Substitutions in a nanobody designed against a GIY-YIG protein

The target is a bacterial GIY-YIG domain-containing protein.

Target sequence: MERGGCVYIITNYNNTTFYTGVTSDIQSRIYEHINHTHEHAFSKRYKLSKLVYYKFYPSIEEAINEEKRIKGGSRLKKITLIETLNPRWEDLYQKEVKHW

Starting nanobody, numbered sequentially along the chain: QVQLVESGGGVVQPGRSLRLSCAASGFTVSEYPMGWYRQAPGKQRELVARILPFSSATNYADSVKGRFTISRDNSKNTMYLQMNSLKPEDTAVYYCAARRFSVVAGKQEYWGQGTQVTVSS

Structure prediction before any mutation:
């Protein structure tokens, strides 16, 4: 049975450093980043907890492939991607995802 | 236009089961975060169960974990809540909800009208 996945981008308060990840449970994953629980050293070191982009895919394979593509892209490509969904750079977890 | 219609509520004895249905129109249930919420008299509405797009994850309130199961049938565009081992504290109006976000329209919430579940002798 096919399961979906979610690609996401988190950043710091000043929107200067980005981390791209993939998860099956975006709500729980961002909560972990905010509380620094089970967090990667990179995202903890740079205090990355503000969710600025997410997208669901019908399969986890598609989500993983997209994560790799985004990670391999330029900073400008990441900014363009974020601004397509979230032009005001709002914290999508606080505004939306935590209330799901 | 988006519409959600709940059904399946009723009056049952403690320990029994009910299955709630949430029939959706105007969108595809697999593509949006959806959930079941409940509100007992004099209390705030609370999340019961949540299902993420493409069945990527499910989550439950601690009070119902192990007893309730959220699911959906994409061929019928319907979300379900299987409620087993019902207790009097499960008495509430149950609502289904879907959340949609787009660059143009922003955050959109859609709620059903609710269905009453009463667990009592």

All structures and outcomes here come from computation, and no affinity has been measured.

The first mutant carries L52R in CDR2, where the leucine rests against target Trp100. This substitution is expected to reduce affinity sharply, and the parent sequence is kept. The mutant cannot be placed reliably on the target, perhaps because a long, charged side chain is a poor replacement for a nonpolar one beside the indole ring.

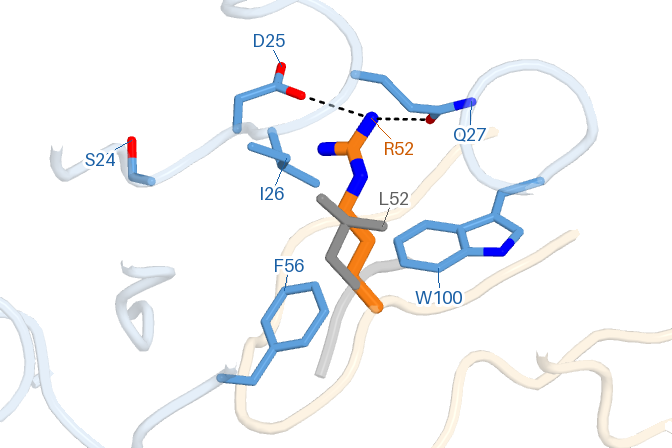
L52R near target Phe56 and Trp100, with the old side chain gray, the new one orange and target residues blue. Each close-up shows one of several predicted models, with close polar atoms joined by dashes; some don't hold up in repeat predictions, and the text doesn't count them.

The next mutant combines R50K and S56H in CDR2. Arg50 hydrogen-bonds to target Gln27 and lies against Trp100, while Ser56 touches target Gly4 and bonds to the backbone of Ser24. The calculation strongly disfavors the pair, and neither is retained. No dependable complex emerges, so this mutant alone cannot show which substitution is responsible.

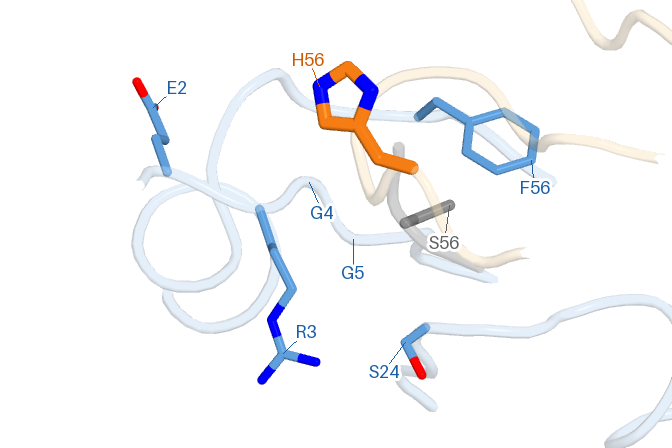
S56H laid onto the parent's pose, near target Arg3, Gly4 and Ser24.

R50K is now paired with A57H, which replaces a CDR2 alanine lying against target Asp25. This combination is predicted to boost binding and becomes the parent sequence. Lys50 keeps the bond to target Gln27 and adds one to the Trp100 backbone, and His57 both touches and hydrogen-bonds to target Asp25. Binder Arg99 loses its bond to the backbone of target His99. The new polar contacts probably outweigh that loss, although the credit cannot be divided between the substitutions.

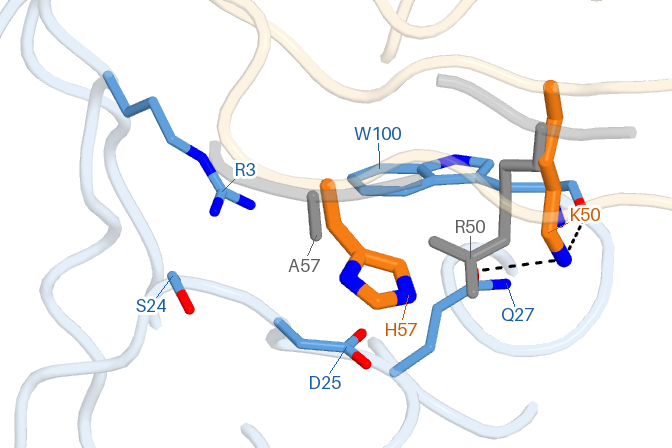
R50K and A57H with target Asp25, Gln27 and Trp100.

P33V and K107T follow together. Pro33, in CDR1, contacts target Trp100, whereas Lys107, in CDR3, has no consistent partner. The mutant is expected to enhance affinity, and both substitutions are carried forward. Val33 stays against Trp100, and Thr107 hydrogen-bonds to target Glu96. In addition, binder Arg99 forms a salt bridge with Glu96, and binder Leu52 reaches target Phe56. The short threonine may help to position the glutamate for pairing with the arginine.

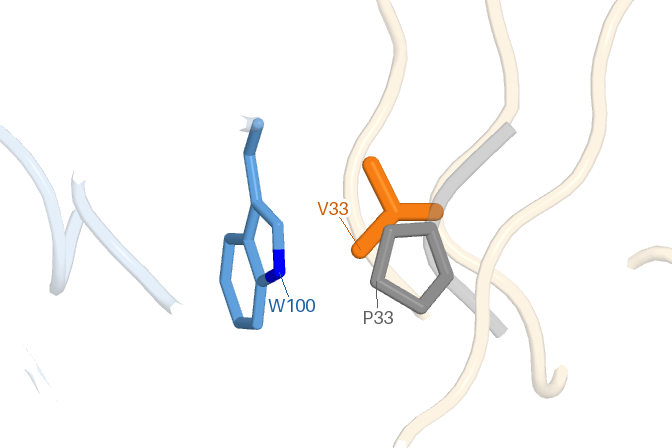
P33V beside target Trp100.

F54L alters a CDR2 phenylalanine that nestles against target Phe56, Tyr57 and Pro58 and shares a main-chain hydrogen bond with target Gly4. It is predicted to diminish binding greatly, so the parent stands. The calculation finds no convincing bound arrangement. Leucine is also hydrophobic, which suggests that this patch needs the breadth and flatness of an aromatic ring.

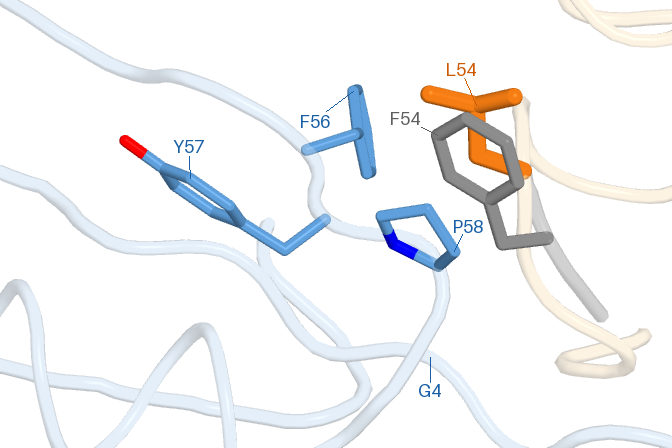
F54L with target Gly4, Phe56, Tyr57 and Pro58.

R99N and T107K replace the two CDR3 residues that bond to target Glu96. The double mutant is heavily disfavored by the calculation and is set aside. Its position on the target is uncertain. A short, neutral asparagine cannot reproduce the salt bridge, and lysine lacks the threonine hydroxyl, so either substitution or both could account for the result.

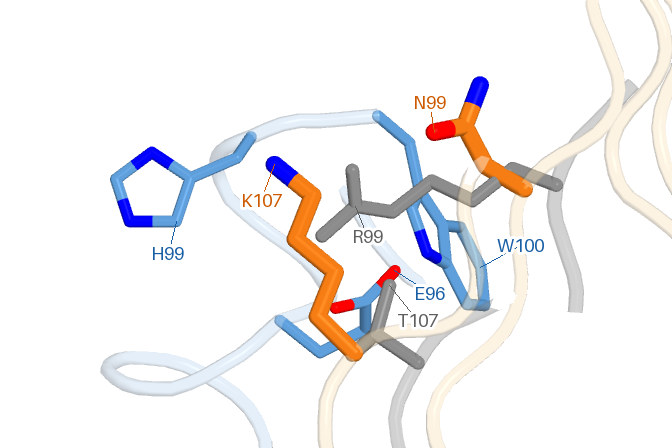
R99N and T107K near target Glu96, His99 and Trp100.

S56H is next made alone. In the current parent, Ser56 sits against target Gly4 and Ser24, and its backbone hydrogen-bonds to target Arg3. Histidine here is expected to reduce affinity severely, and serine stays. No reliable complex is obtained, plausibly because the ring is too large for a space so close to the target's main chain. The same crowding could explain the earlier result for R50K with S56H.

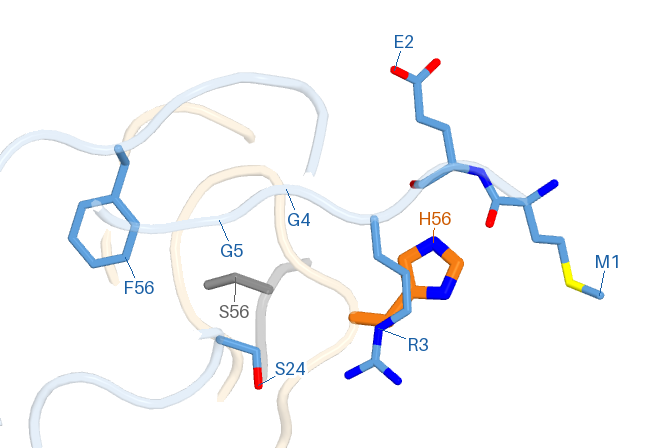
S56H laid onto the parent's pose, among target Arg3, Gly4, Gly5 and Ser24.

The neighboring substitution S55Q changes a serine that only grazes target Arg3 and Gly4. It is favored by the calculation and enters the parent sequence. Gln55 lies against target Met1 and hydrogen-bonds to the backbone of Glu2, and Asn74 of the binder framework also meets Met1. The longer polar side chain appears to span a gap to the target's N terminus that serine cannot.

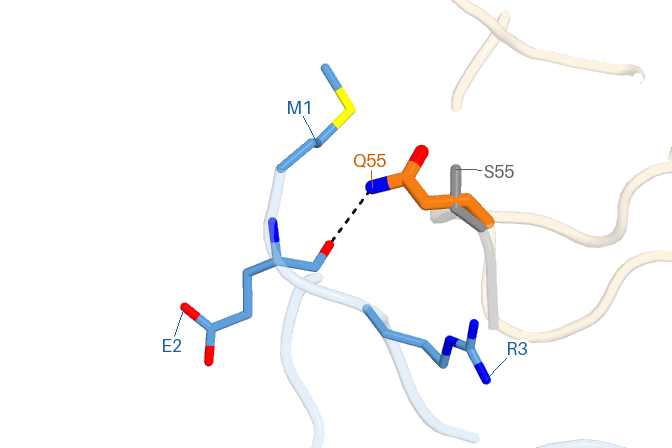
S55Q with target Met1, Glu2 and Arg3.

F101Y adds a hydroxyl to a CDR3 ring that contacts target Leu85, Lys95 and Glu96. Predicted binding is essentially unchanged, and the parent keeps phenylalanine. Tyr101 still touches Lys95 and Glu96 but no longer Leu85, and binder Asn74 parts from target Met1. The hydroxyl finds no bonding partner on the target, so the ring common to both residues probably does the useful work.

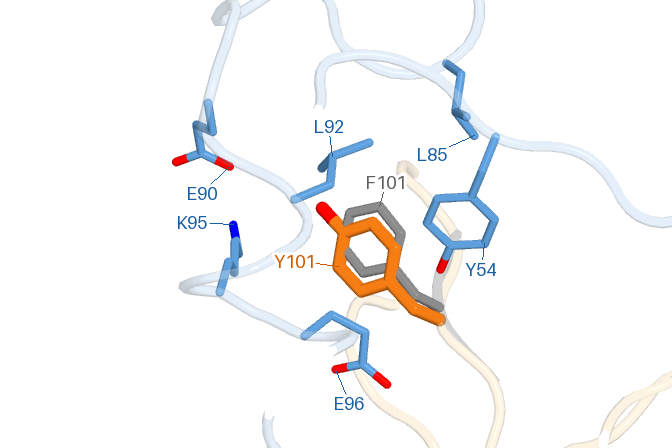
F101Y near target Leu85, Lys95 and Glu96.

Another mutant joins F54I with Q55M. Phe54 covers the target patch from Phe56 to Pro58, and Gln55 engages target Met1 and Glu2. Together the substitutions are predicted to diminish binding drastically, and both are dropped. No clear binding mode remains. Loss of the ring would fit the F54L result, but methionine also lacks glutamine's hydrogen-bonding amide, and the two effects are not separated.

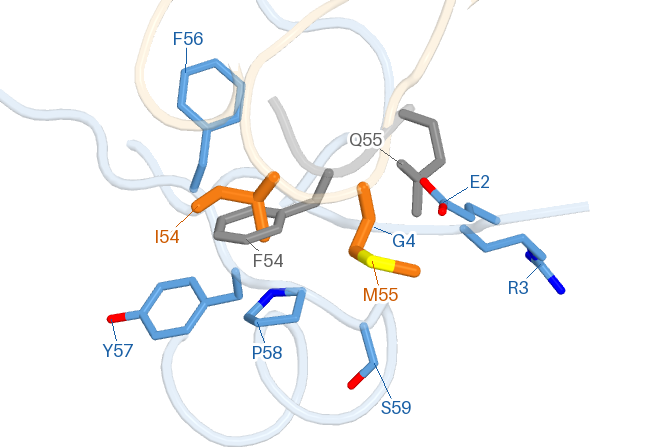
F54I and Q55M with target Glu2, Gly4, Phe56, Tyr57 and Pro58.

H57N exchanges the histidine that touches and hydrogen-bonds to target Asp25 for a smaller polar residue. The change is expected to reduce affinity, so histidine is retained. Asn57 makes the same kinds of contact with Asp25, which leaves the result unexplained locally. Elsewhere, binder Ser56 loses its bond to the backbone of target Ser24, and binder Asn74 leaves target Met1, hinting that histidine helps to seat the surrounding loop.

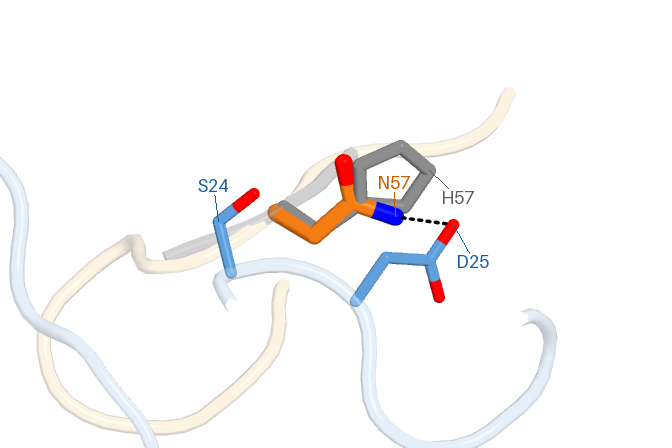
H57N beside target Ser24 and Asp25.

T107K on its own restores the starting lysine in place of the threonine bonded to target Glu96. The calculation disfavors it by a wide margin, and Thr107 remains. Lys107 merely brushes target His99. The backbone of binder Phe101 gains a bond to Glu96, but the Arg99 salt bridge disappears, as does the contact of Phe101 with target Leu85. Threonine thus seems to support its CDR3 neighbors as well as making a bond of its own.

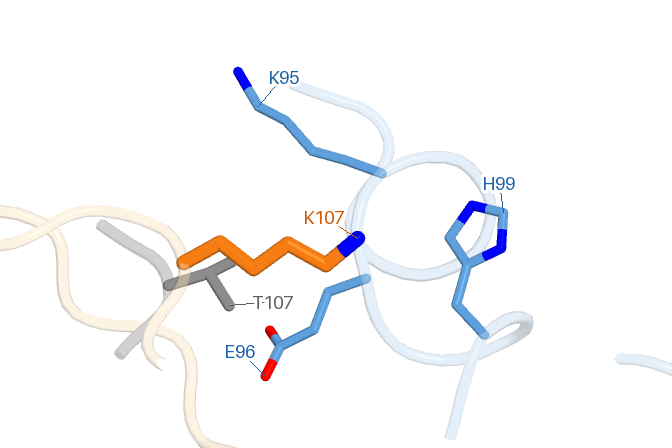
T107K with target Lys95, Glu96 and His99.

V33Y and P53V alter two residues that lean on aromatic groups, Val33 on target Trp100 and Pro53, in CDR2, on target Phe56. A large reduction in affinity is expected, and the parent is unchanged. The mutant has no trustworthy placement. Tyrosine may crowd the tryptophan, or removing proline may loosen the turn that presents binder Phe54.

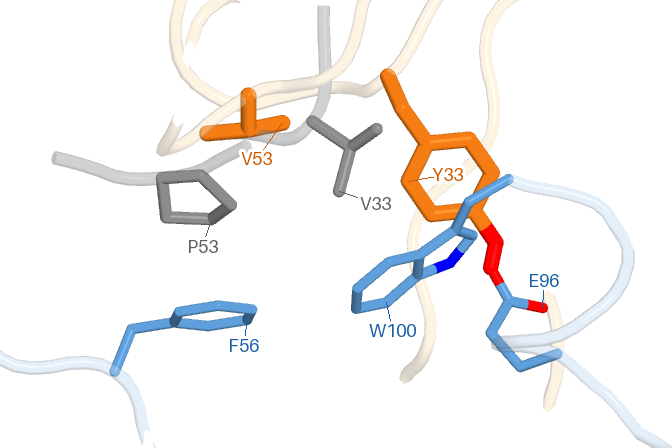
V33Y and P53V near target Phe56 and Trp100.

In CDR3, V103W replaces a valine touching target Leu85 and Pro87, and T107Y replaces the threonine bonded to target Glu96. This pair is predicted to diminish binding steeply and is not adopted. Trp103 contacts target Leu85, Asn86 and Leu92 and bonds to the Leu85 backbone, while Tyr107 touches Glu96 without a hydrogen bond. The binder loses the Arg99 salt bridge, along with the contacts of Phe101 with target Leu85 and Asn74 with target Met1. The added bulk apparently cannot make up for the disrupted bonding around Glu96.

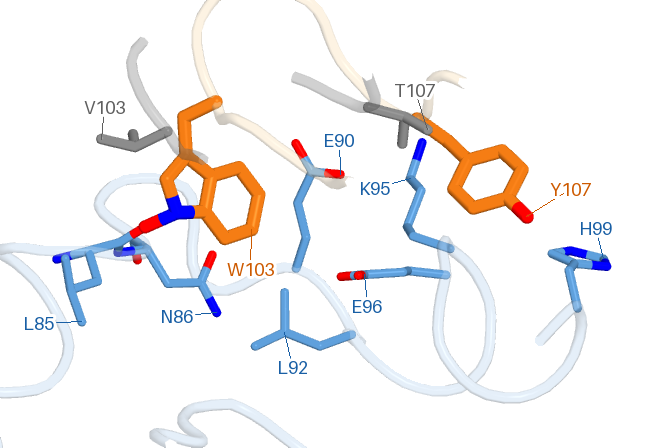
V103W and T107Y with target Leu85, Asn86, Leu92 and Glu96.

V33P returns the valine beside target Trp100 to the starting proline. The calculation shows no clear preference, and valine is kept. Pro33 also rests on Trp100. Binder Val103 gains a contact with target Asn86, while those of Phe101 and Val103 with target Leu85, and of Asn74 with target Met1, lapse at no evident cost. Read alongside T107K, this suggests that threonine supplies most of the gain from P33V with K107T.

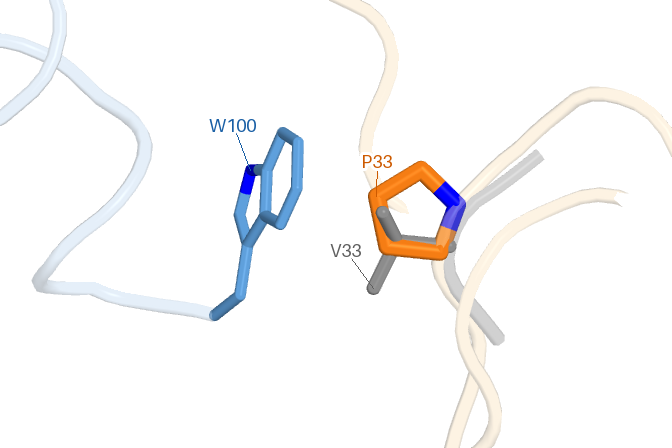
V33P beside target Trp100.

R99E puts glutamate in place of the CDR3 arginine that forms a salt bridge with target Glu96. The substitution is expected to reduce affinity greatly, and the parent sequence keeps Arg99. The mutant cannot be assigned a definite position on the target. A likely reason is that reversing the charge both removes the salt bridge and brings two mutually repelling carboxylates together.

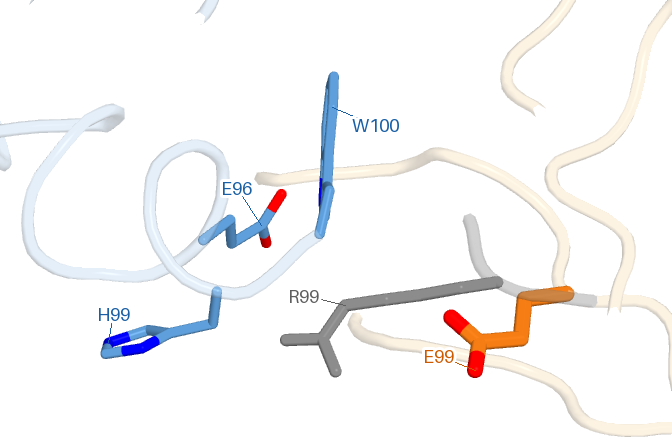
R99E near target Glu96, His99 and Trp100.

The best design in the series carries P33V, R50K, S55Q, A57H and K107T. Its interface is modelled with confidence, and it is predicted to bind far better than the starting nanobody.

Final sequence: QVQLVESGGGVVQPGRSLRLSCAASGFTVSEYVMGWYRQAPGKQRELVAKILPFQSHTNYADSVKGRFTISRDNSKNTMYLQMNSLKPEDTAVYYCAARRFSVVAGTQEYWGQGTQVTVSS

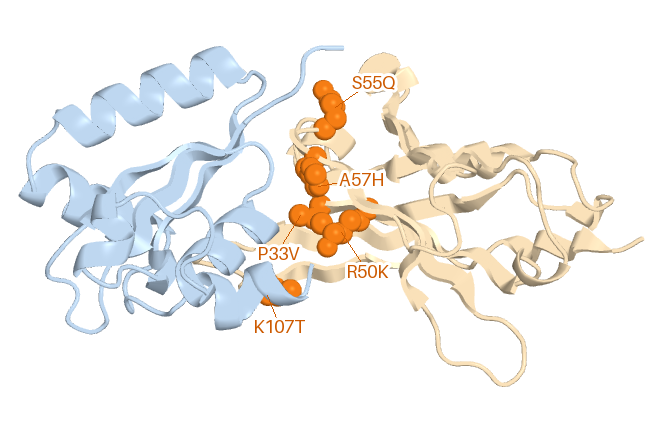
The whole final complex, with the target pale blue, the binder pale orange and side chains that differ from the start as orange spheres.

For this target, the predictions favor an interface carried by CDR2 and CDR3. In CDR2 they favor an aromatic Phe54 against target Phe56, Tyr57 and Pro58, a nonpolar Leu52 against target Phe56 and Trp100, and a small Ser56 beside target Gly4 and Ser24. Polar side chains with sufficient reach surround this core: Gln55 for the target's N terminus, His57 for target Asp25 and Lys50 for target Gln27, although the lysine is never tested alone. In CDR3, the preferred arrangement has a positive Arg99 and a short, hydrogen-bonding Thr107 converging on target Glu96.

Binder position 33 accepts valine or proline, and position 101 phenylalanine or tyrosine. The predictions argue against arginine at 52, an aliphatic residue at 54, bulk at 56, a negative charge at 99, and substitutions at 99 or 107 that give up the bonds to target Glu96.